The site on the transcriptional activator HlyU posed a problem of mixed chemistry. Its strands, loops and helices placed hydrophobic side chains among glutamines and charged residues, so a binder had to cover nonpolar surface without stranding the polar groups beside it. The binder was an antibody Fv, and each design was made by editing the current lead. Every structure and binding outcome described here was predicted by computer, not measured.

HlyU sequence: MAIGSLFKKFLGAGASTPPAAETVDYNGYQIQPQPKQQGGQFVTAGIIRKTIGEQLKEQTFIRADTHTSFDDACAHSVRKAQQIIDEQGDRLFEH

Starting Fv: VH: DVQLQESGPGLVKPSQSLSLTCTVTGYSITSGNSWNWIRQFPGNELEWMGYIDHKGDTSYNPSLKSRISITRDTSKNQFFLQLNPVTTEDTATYYCARMSSLNEMLDYWGQGTLVTVSA VL: DIKMTQSPSLMSASPGEKVTMTCSASSSVVIVYWYQQKPRSSPKPWIYLGSPYTSGVPARFSGSGSGTSYSLTISSMEAEDAATYYCQQNPEGTATFGAGTKLEIK

Folding the sequences together gives this model.
Amino acid sequence: MAIGSLFKKFLGAGASTPPAAETVDYNGYQIQPQPKQQGGQFVTAGIIRKTIGEQLKEQTFIRADTHTSFDDACAHSVRKAQQIIDEQGDRLFEH
Amino acid sequence: DVQLQESGPGLVKPSQSLSLTCTVTGYSITSGNSWNWIRQFPGNELEWMGYIDHKGDTSYNPSLKSRISITRDTSKNQFFLQLNPVTTEDTATYYCARMSSLNEMLDYWGQGTLVTVSA
Amino acid sequence: DIKMTQSPSLMSASPGEKVTMTCSASSSVVIVYWYQQKPRSSPKPWIYLGSPYTSGVPARFSGSGSGTSYSLTISSMEAEDAATYYCQQNPEGTATFGAGTKLEIK
């Protein structure tokens, strides 16, 4: 499920699509932080991608952590994604 | 196929300890996510009790913090609830459940086990 | 702590009726989760970010809302939709549930 599509549904009518940051390569995975803006705060969120068996796998994540800075939210989103990758490996795509 | 199953005594006396086991199959409890206990009272209210995560770190509902302990045995892929001491107000159906580290949904639940606390 | 208040506690709907139930939070929340529970069964993941959580959740279910006010909608009631629905949110790693809305078929 693409993170941008989830953001639009979650935020409802009138909500803007939050900005996205550059992808980060980590242990063969690609992490795209996409913090969601909620009022004056940014929520931890992003997409983890990896090509497995010639198919690109994607998995979205969103956590209820908030940040006042977009840059802090991006950094935190990357760290959370790295933690998920370290814990689960390719099984993170088996949801 | 991830499955969770609660087991333990269905009847406990007041002032004693409640002990339950959750047996997990199809997913290692050390491979991620958090492993939770939730209870449902006779009036159908749900209460999150606490979790143990993949590293063995715990978090507890503050209302239970003086009485609750969650532990695990990784060699058996099980985690445990201890609630001590109990009163009749602890009568409930007890569930174990997995919370996804991706989205924080409680995505897999056991079938539940009724525990009655009665003299 | 954030309180989740669900309304109504009990409702009925005829087949084909649009159903809307609400979940109000005592302060602003980011994500609200919905679960369906039938008698003698555990709660099942149902609605996440406004959409069915799995393909097993019928497309007639949707969620909406923001801030302190959230709702679950069934576009056209079916008999199998009779169940209790719980909303939940996760402040600081703790799960907090509403008291549930019991939905009956007329």

Numbering ran sequentially along each chain rather than by an antibody scheme. Binder residues are marked VH or VL, and all others belong to HlyU.

In the starting model, VH Leu102 of CDR-H3 lay against target Gln59, Phe61, Ile84 and His95, and its backbone hydrogen bonded to that of Ile62. Nearby, VH Ser101 bonded to Arg63 and Gln88, while VH Glu104 formed a salt bridge with Arg63 and a hydrogen bond to the Ala64 backbone. VH Gly26 and VH Tyr27 engaged Arg91, and VH His54 engaged Glu87. VL supplied nonpolar contacts, mainly around target Ile62.

The first design made the VH Tyr27Asn edit in CDR-H1, which decreased predicted affinity for HlyU. The tyrosine had rested against target Arg91, whereas asparagine hardly reached it. An aromatic ring offers arginine a broad face that a short amide cannot, which probably explained the loss. A new contact between VL Val30 and target Gln38 did not compensate, and the starting Fv remained the lead.

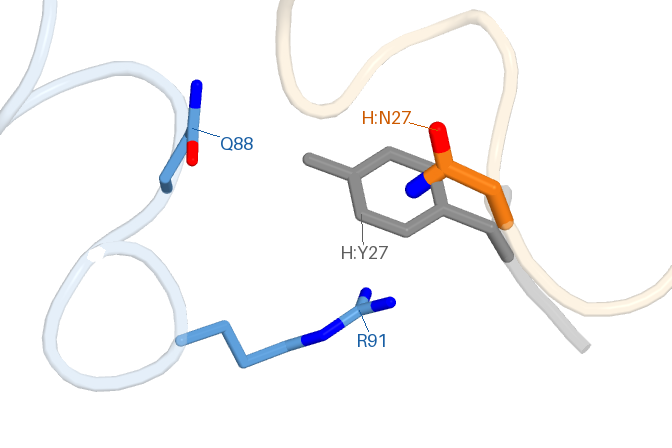
VH Tyr27Asn is shown with target Gln88 and Arg91, with the old side chain in gray, the new one in orange and target residues in blue. These views use one predicted model apiece and draw its polar contacts as dashes; some don't hold up in repeat predictions, and the text doesn't count them.

The VL Gly50Glu design, edited in CDR-L2, had higher predicted affinity than the current lead. Neither glycine nor glutamate made a persistent contact with HlyU in these models, so the contacts did not explain the gain. The edit was carried forward.

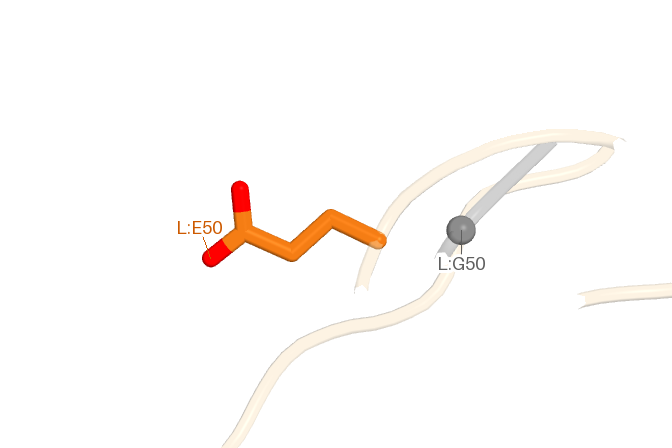
VL Gly50Glu is shown, with no target residue near enough to draw.

Carrying VL Ala95Ile in CDR-L3, the modelled complex appeared about as stable as the current lead. Neither side chain held a contact with the target, so the added hydrophobic bulk apparently had nothing on HlyU to cover. VL Val30 again picked up target Gln38 without evident benefit, and the edit was not kept.

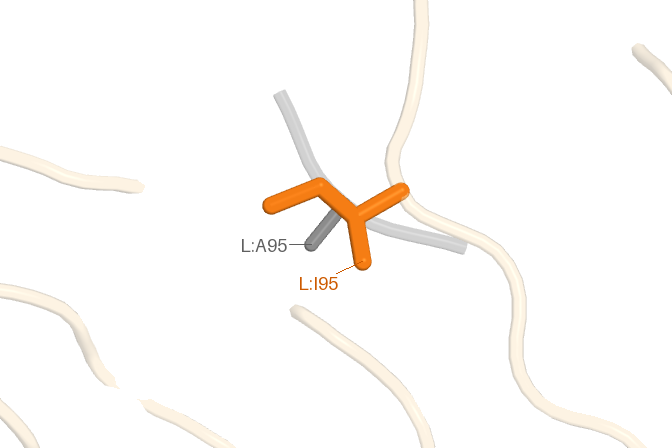
VL Ala95Ile is shown, with no target residue within drawing range.

In CDR-H3, the VH Leu102Met edit decreased predicted affinity. Methionine kept the backbone hydrogen bond to target Ile62 and the contacts with Gln59, Phe61 and Ile84, but touched Leu92 in place of His95. With so much preserved, the difference may have been one of shape: branched leucine could fit this patch more snugly than a longer, more flexible chain. Leucine was retained.

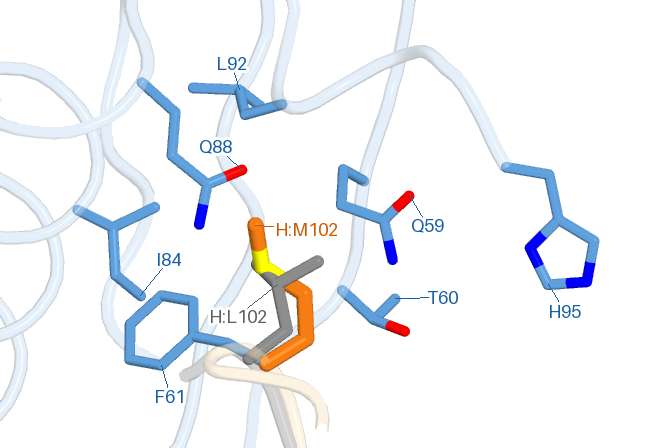
VH Leu102Met is shown among target Gln59, Phe61, Ile84, Leu92 and His95.

The VH Arg98Ser design, edited at the base of CDR-H3, had far lower predicted affinity than the current lead. Arginine had hydrogen bonded to target His95, whereas serine made no lasting contact. The bond from the VH Gly26 backbone to target Arg91 also disappeared, suggesting that the long arginine both reached HlyU and helped position the neighboring CDR-H1. The edit was discarded.

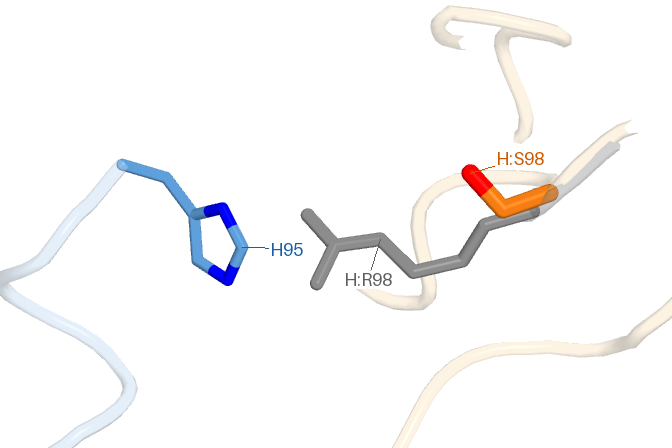
VH Arg98Ser is shown with target His95.

With VH Gly32Lys in CDR-H1 and VH Ser101Arg in CDR-H3, the modelled complex appeared far less stable than the current lead. The glycine had grazed target Glu87 and Gln88, and the serine backbone had bonded to Arg63. After the edits, the Fv could not be placed reliably on HlyU. Long cationic side chains may have crowded a close approach, despite the acidic Glu87 nearby, but neither edit could be blamed alone. Both were dropped.

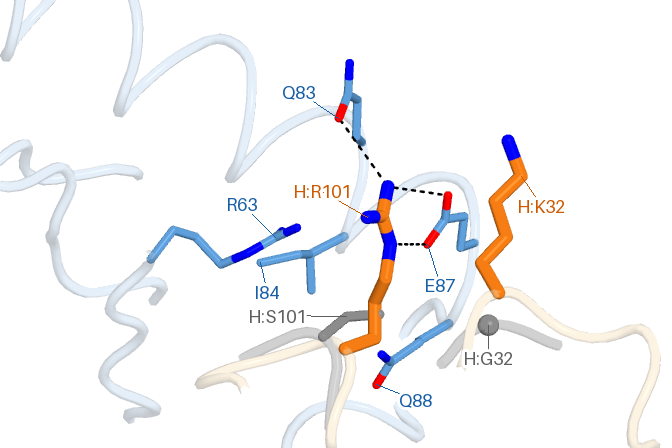
VH Ser101Arg and VH Gly32Lys are shown with target Arg63, Gln83, Ile84, Glu87 and Gln88.

Within CDR-H1, the VH Ser31Tyr edit left predicted affinity essentially unaltered. Serine had only brushed target Glu87 and Gln88, whereas tyrosine lay against Arg91, and VH Tyr27 gained a hydrogen bond to Gln88. The extra contacts brought no net advantage, perhaps because Arg91 already had an aromatic partner. The lead was unchanged.

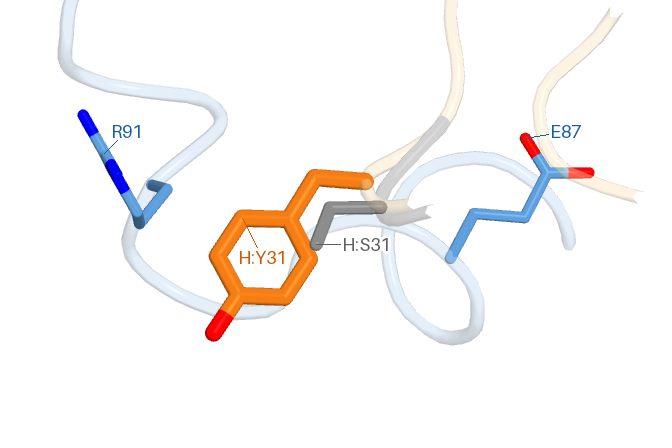
VH Ser31Tyr is shown with target Glu87 and Arg91.

For the VH Asn103Ser design, edited in CDR-H3, predicted affinity was far lower than for the current lead. Both side chains made only glancing contact with target Ile62, and the differences lay elsewhere. VL Ile31 and VL Tyr48 lost their packing against Ile62, although the latter gained a hydrogen bond to its backbone, and VH Gly26 lost its bond to Arg91. Asparagine may therefore have supported a loop shape that seated both chains. It was retained.

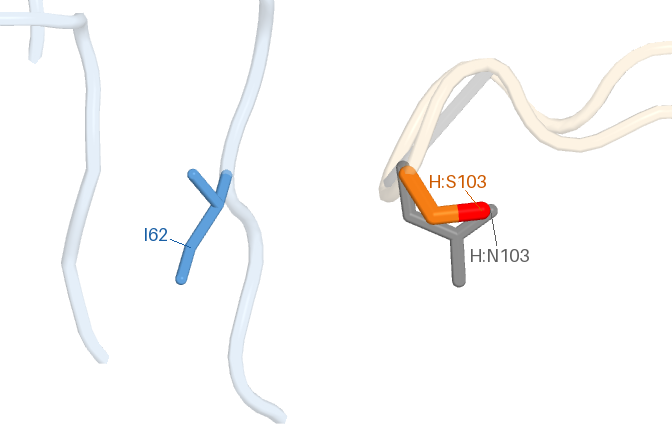
VH Asn103Ser is shown with target Ile62.

Carrying VL Asn90Arg in CDR-L3, the complex was predicted to be about as stable as the current lead. Asparagine had lain just within reach of target Ala64, and arginine found no consistent partner. Little seemed to depend on that marginal contact, and the edit was not adopted.

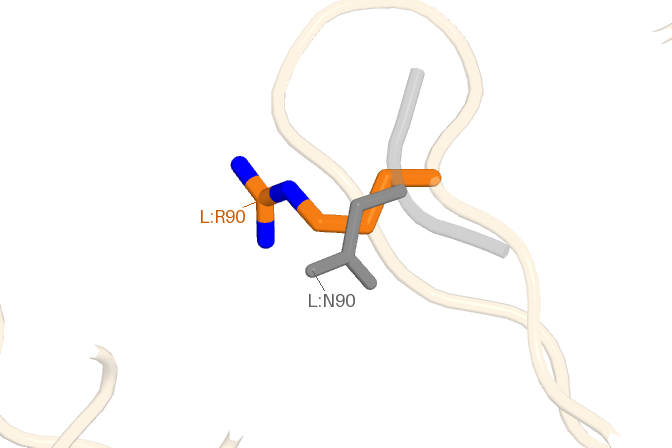
VL Asn90Arg is shown, with no target residue close enough to include.

Together, VL Tyr53Phe in CDR-L2 and VL Thr94Pro in CDR-L3 increased predicted affinity. Neither position held a target contact before or after, so no direct interaction accounted for the gain. Proline restricts the backbone and phenylalanine lacks the tyrosine hydroxyl, so either might have adjusted a loop, but their effects were not separated. Both edits joined VL Gly50Glu in the new lead.

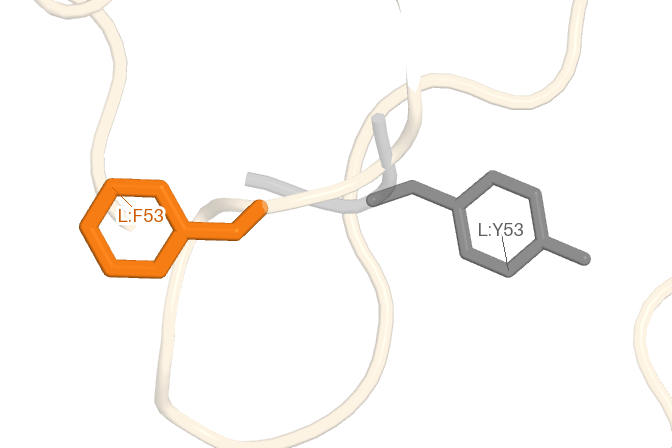
VL Tyr53Phe is shown, with no target residue near enough to draw.

The design combining VH His54Gln in CDR-H2 with VH Leu102Tyr in CDR-H3 had far lower predicted affinity than the current lead. Histidine had touched and hydrogen bonded to target Glu87, while leucine had covered Gln59, Phe61 and Ile84 and paired with the Ile62 backbone. No dependable binding arrangement emerged for the edited Fv. Tyrosine may have been too large for the leucine site, and glutamine may have been a poorer partner for Glu87. Neither edit was kept.

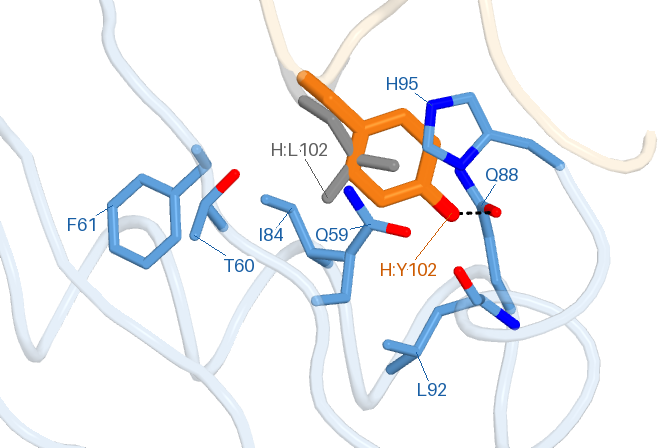
VH Leu102Tyr is shown among target Gln59, Phe61, Ile84, Leu92 and His95.

With VH Ser101Val in CDR-H3, the modelled complex appeared less stable than the current lead. Valine preserved the backbone hydrogen bond to target Arg63 and added contact with Ile84, but VH Gly26 lost its bond to Arg91. The branched side chain may have nudged VH out of position, costing more than the new hydrophobic contact returned. Serine stayed.

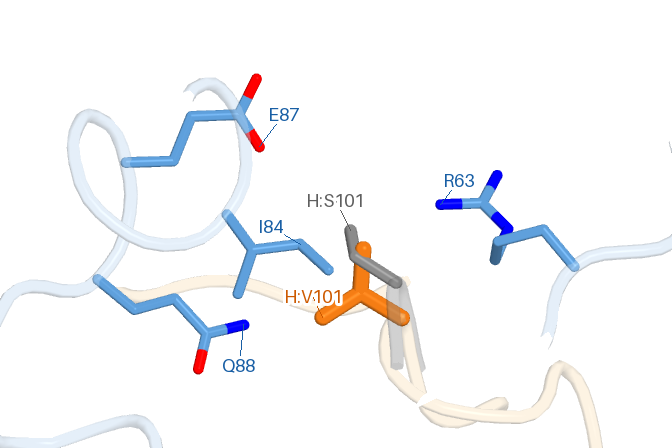
VH Ser101Val is shown with target Arg63, Ile84, Glu87 and Gln88.

In CDR-L3, the VL Glu92Asn edit did not appreciably alter predicted affinity. Glutamate had skimmed target Ala64, and asparagine made no sustained contact, suggesting that the negative charge contributed little here. The lead was unchanged.

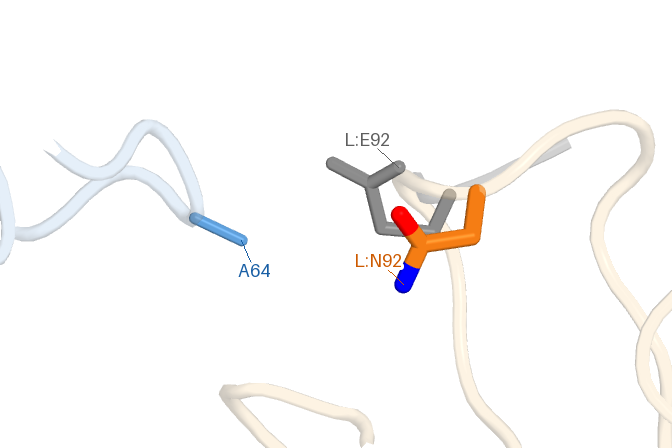
VL Glu92Asn is shown with target Ala64.

The design pairing VH Gly32Asp in CDR-H1 with VL Pro91Ser in CDR-L3 had far lower predicted affinity than the current lead. The glycine had lightly touched target Glu87 and the proline Ala64, but the edited complex was too uncertain for contacts to be assigned. Aspartate could have crowded or repelled Glu87, and removing proline could have loosened CDR-L3. The cause remained unresolved, and both edits were dropped.

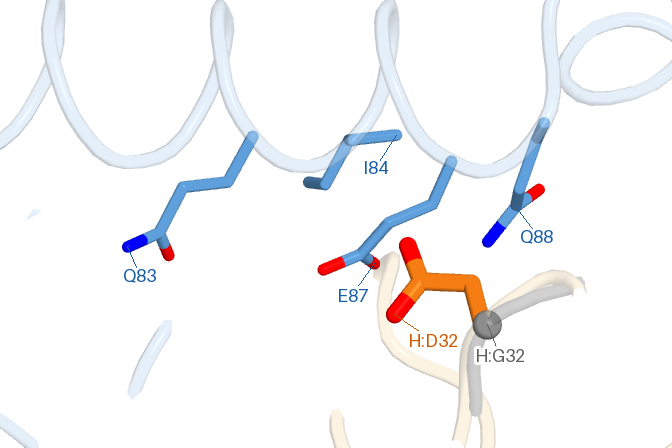
VH Gly32Asp is shown laid onto the earlier design's pose, with target Gln83, Ile84, Glu87 and Gln88.

Carrying VH Leu102Tyr and VH Asn103Ser in CDR-H3, the complex was predicted to be far less stable than the current lead. Leucine had covered the patch around target Phe61, with asparagine at the fringe of Ile62, and their replacement left no trustworthy placement of the Fv. VH Asn103Ser alone had already been very costly in an earlier lead, so this design did not establish a separate penalty for tyrosine. Neither edit was carried forward.

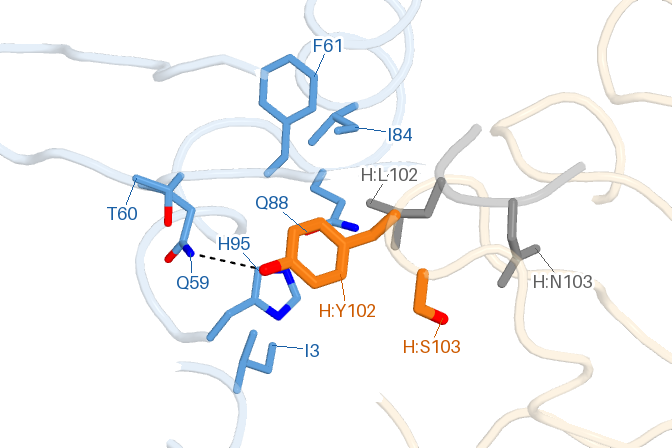
VH Leu102Tyr and VH Asn103Ser are shown with target residues including Gln59, Phe61, Ile84 and His95.

The best design overall carried VL Gly50Glu, VL Tyr53Phe and VL Thr94Pro, and its predicted binding was far better than that of the starting Fv. In its confidently modelled interface, VL Glu50 formed a salt bridge with target Lys36, a pairing not seen when that edit was introduced.

Final Fv: VH: DVQLQESGPGLVKPSQSLSLTCTVTGYSITSGNSWNWIRQFPGNELEWMGYIDHKGDTSYNPSLKSRISITRDTSKNQFFLQLNPVTTEDTATYYCARMSSLNEMLDYWGQGTLVTVSA VL: DIKMTQSPSLMSASPGEKVTMTCSASSSVVIVYWYQQKPRSSPKPWIYLESPFTSGVPARFSGSGSGTSYSLTISSMEAEDAATYYCQQNPEGPATFGAGTKLEIK

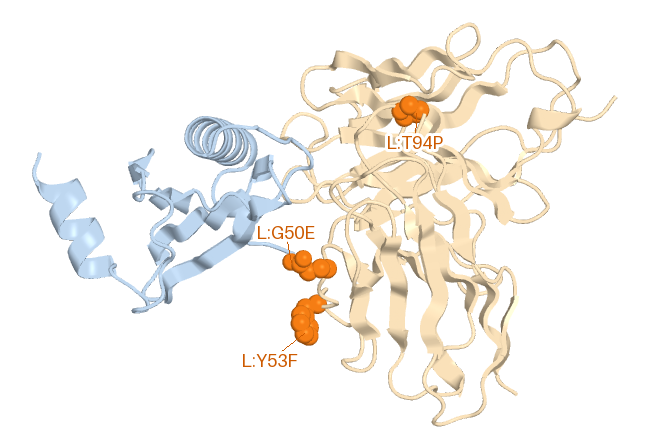
The final complex is shown with HlyU in pale blue, the Fv in pale orange and side chains that differ from the start as orange spheres.

Overall, the predictions favored an interface centered on CDR-H3: a branched aliphatic leucine at VH 102 against target Gln59, Phe61 and Ile84, backbone pairing with Ile62, and a small serine at VH 101. They also favored an aromatic ring at VH 27 beside Arg91, with VH Arg98 and VH Asn103 as probable structural supports. The final model paired acidic VH Glu104 with Arg63, VH His54 with Glu87 and VH Asn33 with Gln88, while aliphatic VL Val30, VL Ile31 and VL Leu49 covered the surface around Val43, Ile62 and Ala64, although none of these binder residues was varied alone.

The predicted gains came from the VL periphery, with glutamate at VL 50 and the combination of phenylalanine at VL 53 and proline at VL 94. The predictions disfavored methionine at VH 102, valine at VH 101 and edits that cost VH Gly26 its backbone bond to Arg91. On the weaker evidence of paired edits, they also argued against charged replacements for VH Gly32 and large side chains at VH 101 or VH 102.